The starting design was an antibody Fv set against a STAS domain-containing protein from Streptomyces.

Target: MTTSPDAEPHAASPSPGPRRTVRLALTGDLDHDTCGDLLRQVRLALREHEGAEELRLDCGELGAVDSMGLSTLLQIHREACRDGIGFRLDDIGPVLKRLLDLTGTYEHLHASQGPTTAADGQHP

Starting Fv: VH: EVKLDETGGGLVQPGRPMKLSCVASGFTFSRFNINWVRQSPEKGLEWVAQIYNPGLKYETYYSDSVKGRFTISRDDSKSSVYLQMNNLRAEDMGIYYCTSKGRKNFYWGQGTLVTVSA VL: DVVMTQTPLSLPVSLGDQASISCRSSQSLDEDDGYIELHWYLQKPGQSPKLLIYKGSNRASGVPDRFSGSGSGTDFTLKISRVEAEDLGVYFCSQSDEDTPTFGGGTKLEIK

The predicted pose of the binder on its target:
Amino acid sequence: MTTSPDAEPHAASPSPGPRRTVRLALTGDLDHDTCGDLLRQVRLALREHEGAEELRLDCGELGAVDSMGLSTLLQIHREACRDGIGFRLDDIGPVLKRLLDLTGTYEHLHASQGPTTAADGQHP
Amino acid sequence: EVKLDETGGGLVQPGRPMKLSCVASGFTFSRFNINWVRQSPEKGLEWVAQIYNPGLKYETYYSDSVKGRFTISRDDSKSSVYLQMNNLRAEDMGIYYCTSKGRKNFYWGQGTLVTVSA
Amino acid sequence: DVVMTQTPLSLPVSLGDQASISCRSSQSLDEDDGYIELHWYLQKPGQSPKLLIYKGSNRASGVPDRFSGSGSGTDFTLKISRVEAEDLGVYFCSQSDEDTPTFGGGTKLEIK
Repeated sequence: MTTSPDAEPHAASPSPGPRRTVRLALTGDLDHDTCGDLLRQVRLALREHEGAEELRLDCGELGAVDSMGLSTLLQIHREACRDGIGFRLDDIGPVLKRLLDLTGTYEHLHASQGPTTAADGQHP
Repeated sequence: EVKLDETGGGLVQPGRPMKLSCVASGFTFSRFNINWVRQSPEKGLEWVAQIYNPGLKYETYYSDSVKGRFTISRDDSKSSVYLQMNNLRAEDMGIYYCTSKGRKNFYWGQGTLVTVSA
Repeated sequence: DVVMTQTPLSLPVSLGDQASISCRSSQSLDEDDGYIELHWYLQKPGQSPKLLIYKGSNRASGVPDRFSGSGSGTDFTLKISRVEAEDLGVYFCSQSDEDTPTFGGGTKLEIK
């Protein structure tokens, strides 16, 4: 059930621990036309959820990502880490995964999750 | 309850080393960036060093006055941060605070006094 | 480095007065995202600094509403609408960024 994650955090059920997760769904292309709106949306969501401990961006319906889009993901990651908020990209499609691997950014974007996830996937 | 406890201060002769420690509790230490800040009557509050969390690859930064002499490190499994101070000088004297910064939570320890005297 | 200049260095007041402390930065602290990494601390005698105002104007937990922060660019102000005895001590402004946080020299709030 309870349903799949959605674009906005819900308080539908209590978490078993103190963690709070803000989840935003990414839809459409992430490029110079849309990256500013995404950054604004993330900042607002985190402000509205002052107890947030983790930010997850659901990439299942994400379209193309250009260099501005990647830079925006990196900026979001940096801002989250700077404020002590974990960062995760969920449901990464194969095209985005290849982009992240080719640019060497996959492990960087997942480093805040601890060594048992992103660090174990570090490429030689 | 959030707590930062600094230890390791004391009297040291010029040119000698000293290591400070800071143990944290009451928050998720591995998500936070940690600073050392010192305070003296002559210079007031003075940032010394910073170490980032693993999401920012544990990057470190130092003020010019300590670069090359001081080393900041952390052990997240012990919720601890360290400041190795080599070749101490009179101008390094002061109260050293361990601090952390999050979105709206800025925590300071009680400080540990470093006295540099012949 | 960003130099933070506070005025006045000493601010004598009577209890119940309004107090105003100024902080000026050597370069603009305005961020593209609308955040201002400017913070205010109070240090009471024998204690470590404690956060009062973060990111320009946000009161830290437990801070009374008689404290307010404002400003942008290079000019920032902390106001206390009615000074109480517990407000006495030294006030510091600080800027923080990823690399080189710096602090103002302090303003001592004391009884006339």

Binder residues carry H: or L: for the heavy or light chain, target residues have no prefix, and numbering runs sequentially along each chain. All structures were computed, and each verdict reflects a predicted interface score rather than a measured affinity.

The Fv sat across two helical stretches and their adjoining loops. CDR-H1 and CDR-H2 lay around Cys81 and Gly84, CDR-H3 reached toward Leu46, Glu50 and Ile85, and the light chain faced Arg43, Arg47, Arg82 and Asp83. Each variant was compared with the baseline, the best design up to that point.

The first change was H:K104R in CDR-H3, where the lysine packed against Glu50 and formed a salt bridge with it. Predicted binding was essentially unchanged, and lysine stayed. Arginine kept the packing without the bridge, while H:Arg103 gained a backbone hydrogen bond to Asp83, possibly an even trade.

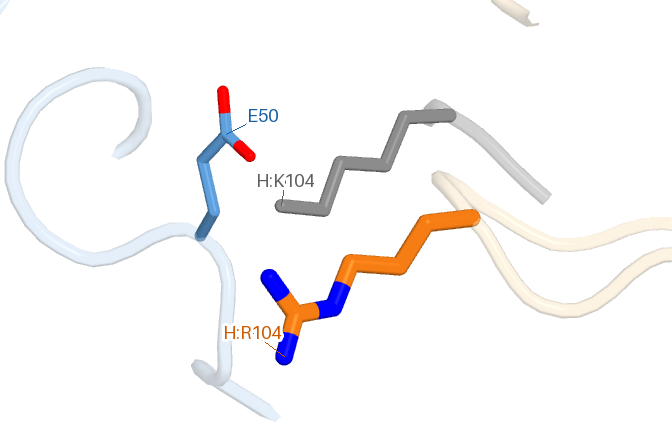
H:K104R beside Glu50, with the old side chain gray, the new one orange and target residues blue. Dashes in these pictures mark polar contacts in a single prediction; the text goes by what most predictions agree on, which may be fewer bonds.

In CDR-L2, L:K55Y replaced a lysine that paired with Asp83. The variant was about level by the score and was not kept. Tyrosine only grazed Arg47, but H:Lys101 took over the bridge to Asp83 and L:Asp99 paired with Arg78. These may have offset the loss of the original bridge and of H:Arg103's bond to His49.

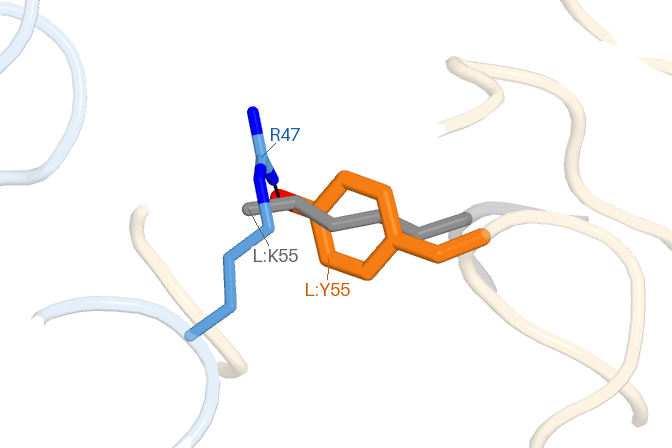
L:K55Y near Arg47, with the old binder overlaid on the new pose.

H:N53D altered a CDR-H2 asparagine that hydrogen-bonded to the backbone of Cys81. Predicted affinity fell, and the variant could not be placed reliably. Aspartate has nearly the same shape but cannot donate a side-chain hydrogen bond, so it may have set a negative charge against a carbonyl oxygen.

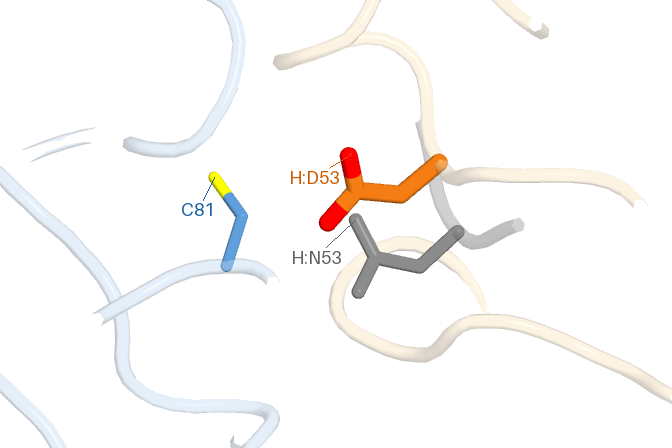
H:N53D next to Cys81.

Next came H:T28N, at a CDR-H1 threonine with no consistent target contact. This was a better predicted binder and became the baseline. Asparagine made no lasting contact either, but the pose shifted: H:Arg31 gained a hydrogen bond to the Ser112 backbone, and L:Asp33 no longer sat near the like-charged Glu79. The benefit was probably indirect.

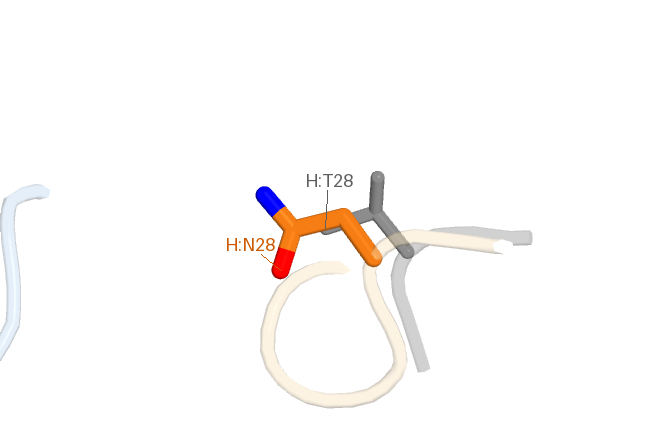
H:T28N, with no target residue close enough to draw.

L:S96D added a negative charge in CDR-L3, where serine had no steady partner. Predicted affinity held about level, so the baseline stood. Aspartate also found no partner, which presumably left its charge little to contribute.

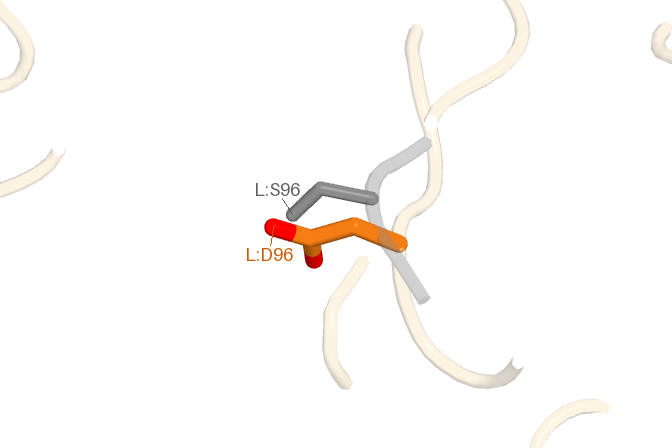
L:S96D, with no target residue within drawing range.

Back in CDR-H2, H:P54W replaced a proline that brushed Ala111. Predicted binding was sharply reduced, and no dependable pose emerged. The large, rigid indole may have been hard to accommodate beside the target loop around Ala111.

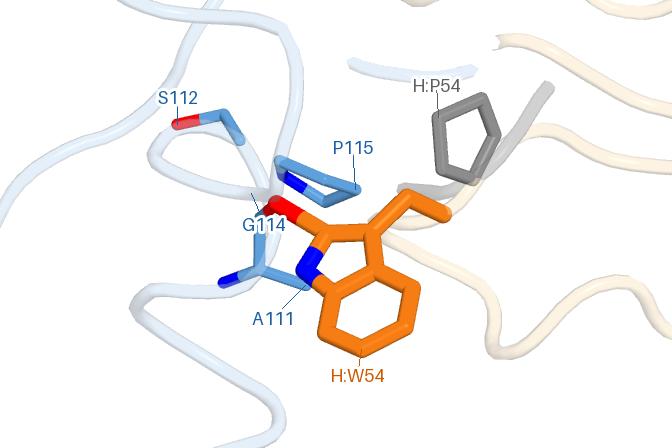
H:P54W with Ala111, Ser112, Gly114 and Pro115.

L:D32H changed a CDR-L1 aspartate that lightly touched Arg43. The variant was inferior by the score, even though histidine packed on Arg43 and hydrogen-bonded to it. Around Asp83, H:Lys101 and L:Lys55 gained salt bridges while L:Glu37 brought a like charge close. That repulsion, or the loss of an acid near the target's arginines, may have outweighed the gains.

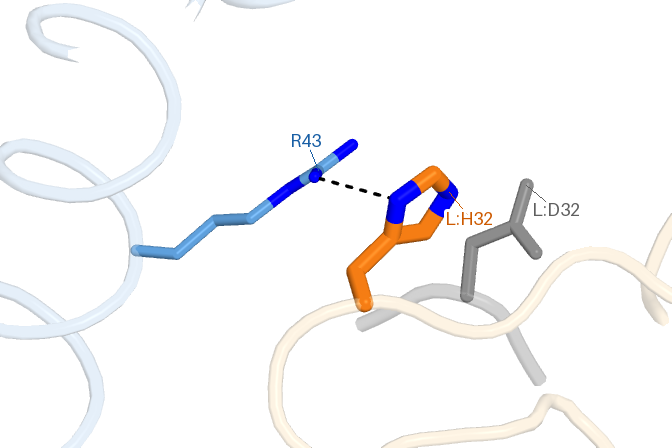
L:D32H beside Arg43.

H:N53F and H:R103K were made together. The asparagine bonded to Cys81. The arginine hydrogen-bonded to the backbones of Leu46, His49 and Glu50, packed on Leu46, Glu50, Asp83 and Ile85, and formed a salt bridge with Asp83. The pair gave a much poorer predicted binder, with no trustworthy pose. Phenylalanine lacks the amide and lysine offers fewer hydrogen-bond donors than arginine, but their effects could not be separated.

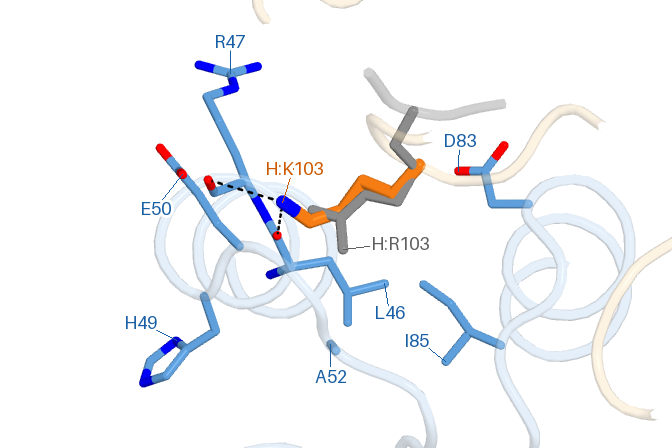
H:R103K, one of the paired changes, among Leu46, Arg47, His49, Glu50, Asp83 and Ile85.

L:D32F returned to the aspartate at the edge of Arg43. It was predicted to diminish binding, and its placement was uncertain. Both histidine and phenylalanine had traded a small acid for a ring, suggesting that this arginine-rich helix preferred the negative charge, the smaller size, or both.

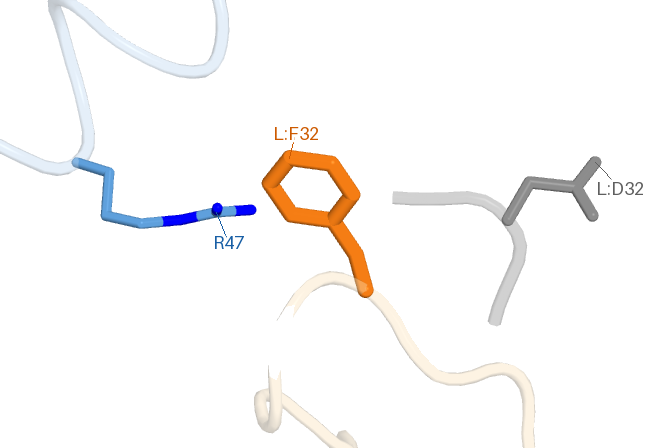
L:D32F near Arg47, with the variant overlaid on the earlier design's pose.

With H:N53V, the asparagine bonded to Cys81 gave way to a branched hydrocarbon. Predicted affinity fell steeply, leaving no reliable pose to inspect. Like aspartate and phenylalanine, valine has no side-chain donor, which strengthened the inference that the amide's hydrogen bond mattered.

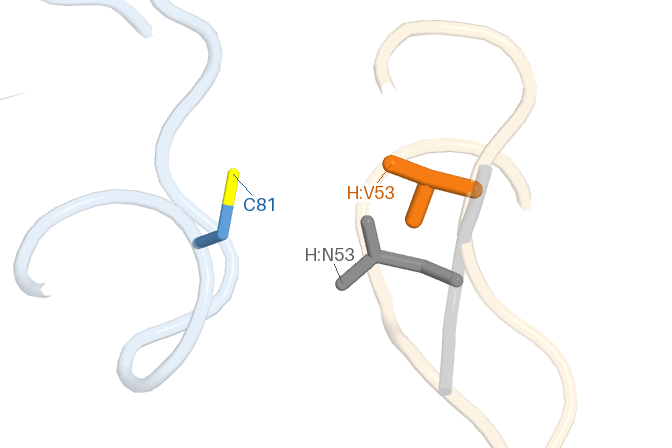
H:N53V next to Cys81.

H:P54K revisited the proline that skimmed Ala111. Predicted binding was improved, and the change was carried forward. Lysine touched Ala111 just as lightly, so the contacts did not explain the gain. Unlike tryptophan, its slender, flexible chain could perhaps bend clear of the target loop.

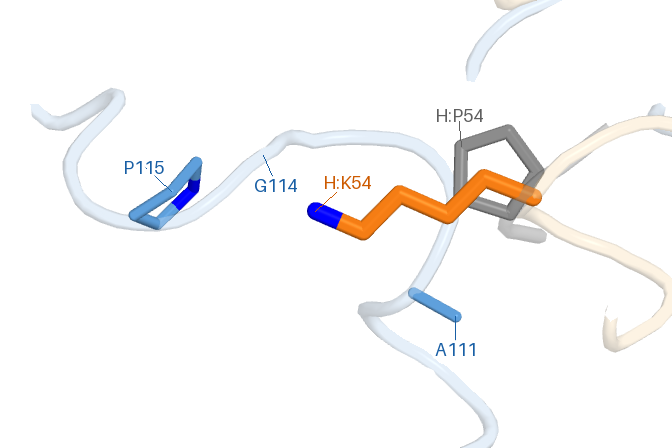
H:P54K with Ala111, Gly114 and Pro115.

Further along CDR-H2, H:K57F replaced a lysine that packed on His108. This variant was superior by the score and became the baseline. Phenylalanine rested on both His108 and Ala111. Elsewhere, L:Glu98 packed and formed a salt bridge with Arg82, while H:Arg31 lost its bond to Ser112. Either the added packing or the removal of lysine could have helped.

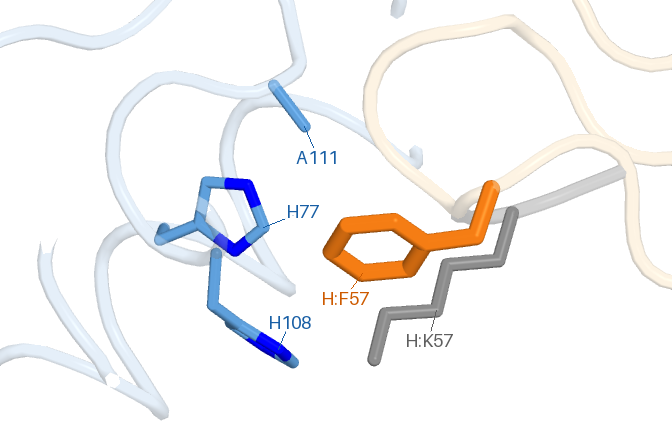
H:K57F among His77, His108 and Ala111.

H:F57G then removed that ring from His108 and Ala111. Predicted binding was about unchanged, and phenylalanine was retained. Glycine made no steady contact, L:Glu98 let go of Arg82, and H:Arg31 regained Ser112. The ring was evidently dispensable, so shedding lysine may have mattered more than the packing.

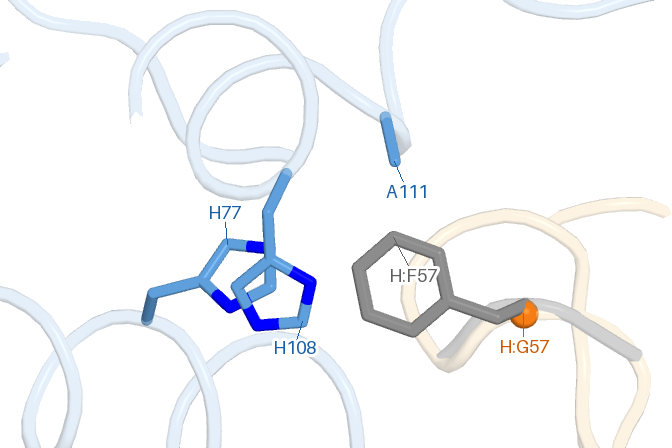
H:F57G with His77, His108 and Ala111.

H:F57P was combined with L:Y35N, changing both the ring on His108 and Ala111 and a CDR-L1 tyrosine that packed on and hydrogen-bonded to Arg47. Predicted affinity fell. Neither new residue held a target contact, and H:Lys104 lost its bridge to Glu50, although H:Arg31 bonded to Ser112 and H:Arg103 paired with Asp83. Since glycine had been tolerated, proline's rigidity or the missing tyrosine seemed likelier causes than the missing phenylalanine, but neither change was tested alone.

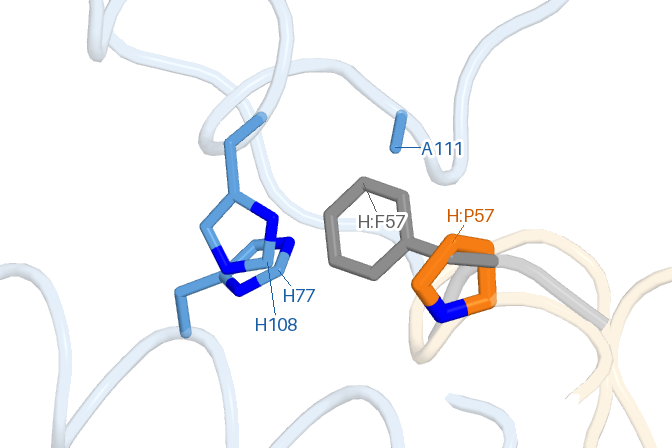
H:F57P, one of the paired changes, with His77, His108 and Ala111.

Another variant joined H:R103L with L:D33N. The arginine bonded to the backbones of Leu46, His49 and Glu50 and packed on Glu50, Asp83 and Ile85, while the aspartate rested on Arg43. Together the changes were predicted to boost binding, and both were kept.

Leucine packed against Leu46, Arg47, Asp83 and Ile85 and made a backbone-to-backbone hydrogen bond with Asp83, while the new asparagine just reached Arg47. H:Lys104 exchanged its Glu50 bridge for bonds to the backbones of Arg47 and His49, and H:Lys101 paired with Asp83. L:Tyr35 lost its hydrogen bond to Arg47, and L:Glu98 its packing on Arg82. Plausibly, leucine suited the hydrophobic Leu46 and Ile85 while the lysines took over the polar work, though neither change could be credited alone.

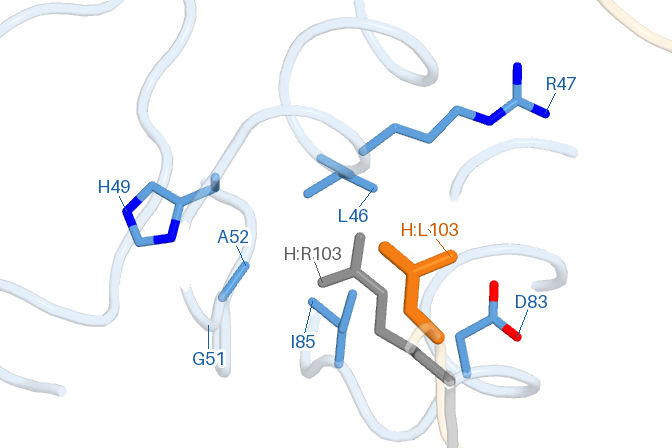
H:R103L, one of the paired changes, among Leu46, Arg47, His49, Asp83 and Ile85.

L:S96D was tried again on this baseline, where the serine now brushed Arg82. Predicted binding was again about unchanged, and serine stayed. Aspartate formed no stable contact, and H:Lys101 lost its bridge to Asp83. A nearby arginine was apparently not enough to make the acid useful.

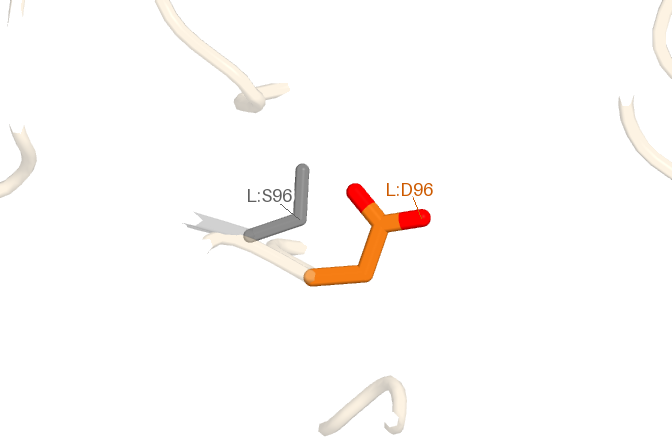
L:S96D in this background, with no target residue near enough to draw.

The best design overall carried H:T28N, H:P54K, H:K57F, H:R103L and L:D33N. It was a far better predicted binder than the start, and its interface was modelled with confidence.

Final Fv: VH: EVKLDETGGGLVQPGRPMKLSCVASGFNFSRFNINWVRQSPEKGLEWVAQIYNKGLFYETYYSDSVKGRFTISRDDSKSSVYLQMNNLRAEDMGIYYCTSKGLKNFYWGQGTLVTVSA VL: DVVMTQTPLSLPVSLGDQASISCRSSQSLDEDNGYIELHWYLQKPGQSPKLLIYKGSNRASGVPDRFSGSGSGTDFTLKISRVEAEDLGVYFCSQSDEDTPTFGGGTKLEIK

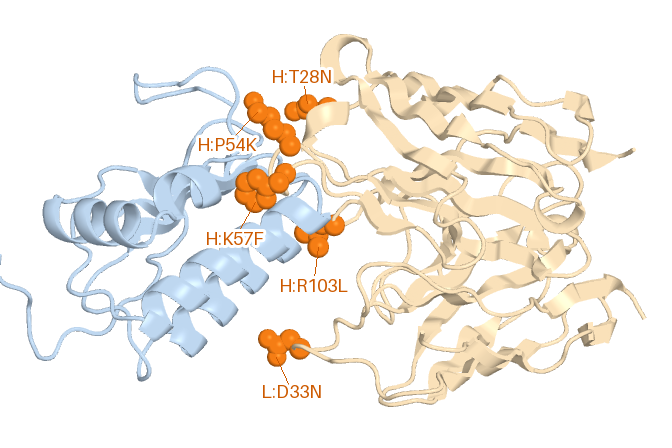
The whole final complex, with the target pale blue, the binder pale orange and side chains that differ from the start as orange spheres.

Against this target, the predictions favored a binder that satisfied exposed backbone groups. The clearest case was H:Asn53 bonding to Cys81, flanked by H:Leu56 packing on Arg78 and Cys81. In the final model, H:Arg31 also bonded to the backbone of Ser112, H:Lys54 to that of Gln113, and H:Lys104 to those of Arg47 and His49. Leucine at H:103, introduced alongside L:Asn33, supplied hydrophobic packing on Leu46 and Ile85, and L:Tyr35 lay against Arg47.

The favored design also matched the target's charges, with L:Asp32 facing Arg43 and Arg47, L:Asp99 facing Arg78 and Arg82, and H:Lys101 and L:Lys55 facing Asp83. Asparagine was preferred to threonine at H:28, and a flexible lysine to proline at H:54, while H:57 accepted either phenylalanine or glycine. The predictions argued against losing the amide at H:53, placing a bulky ring at H:54, replacing the acid at L:32 with a ring, or combining proline at H:57 with asparagine at L:35.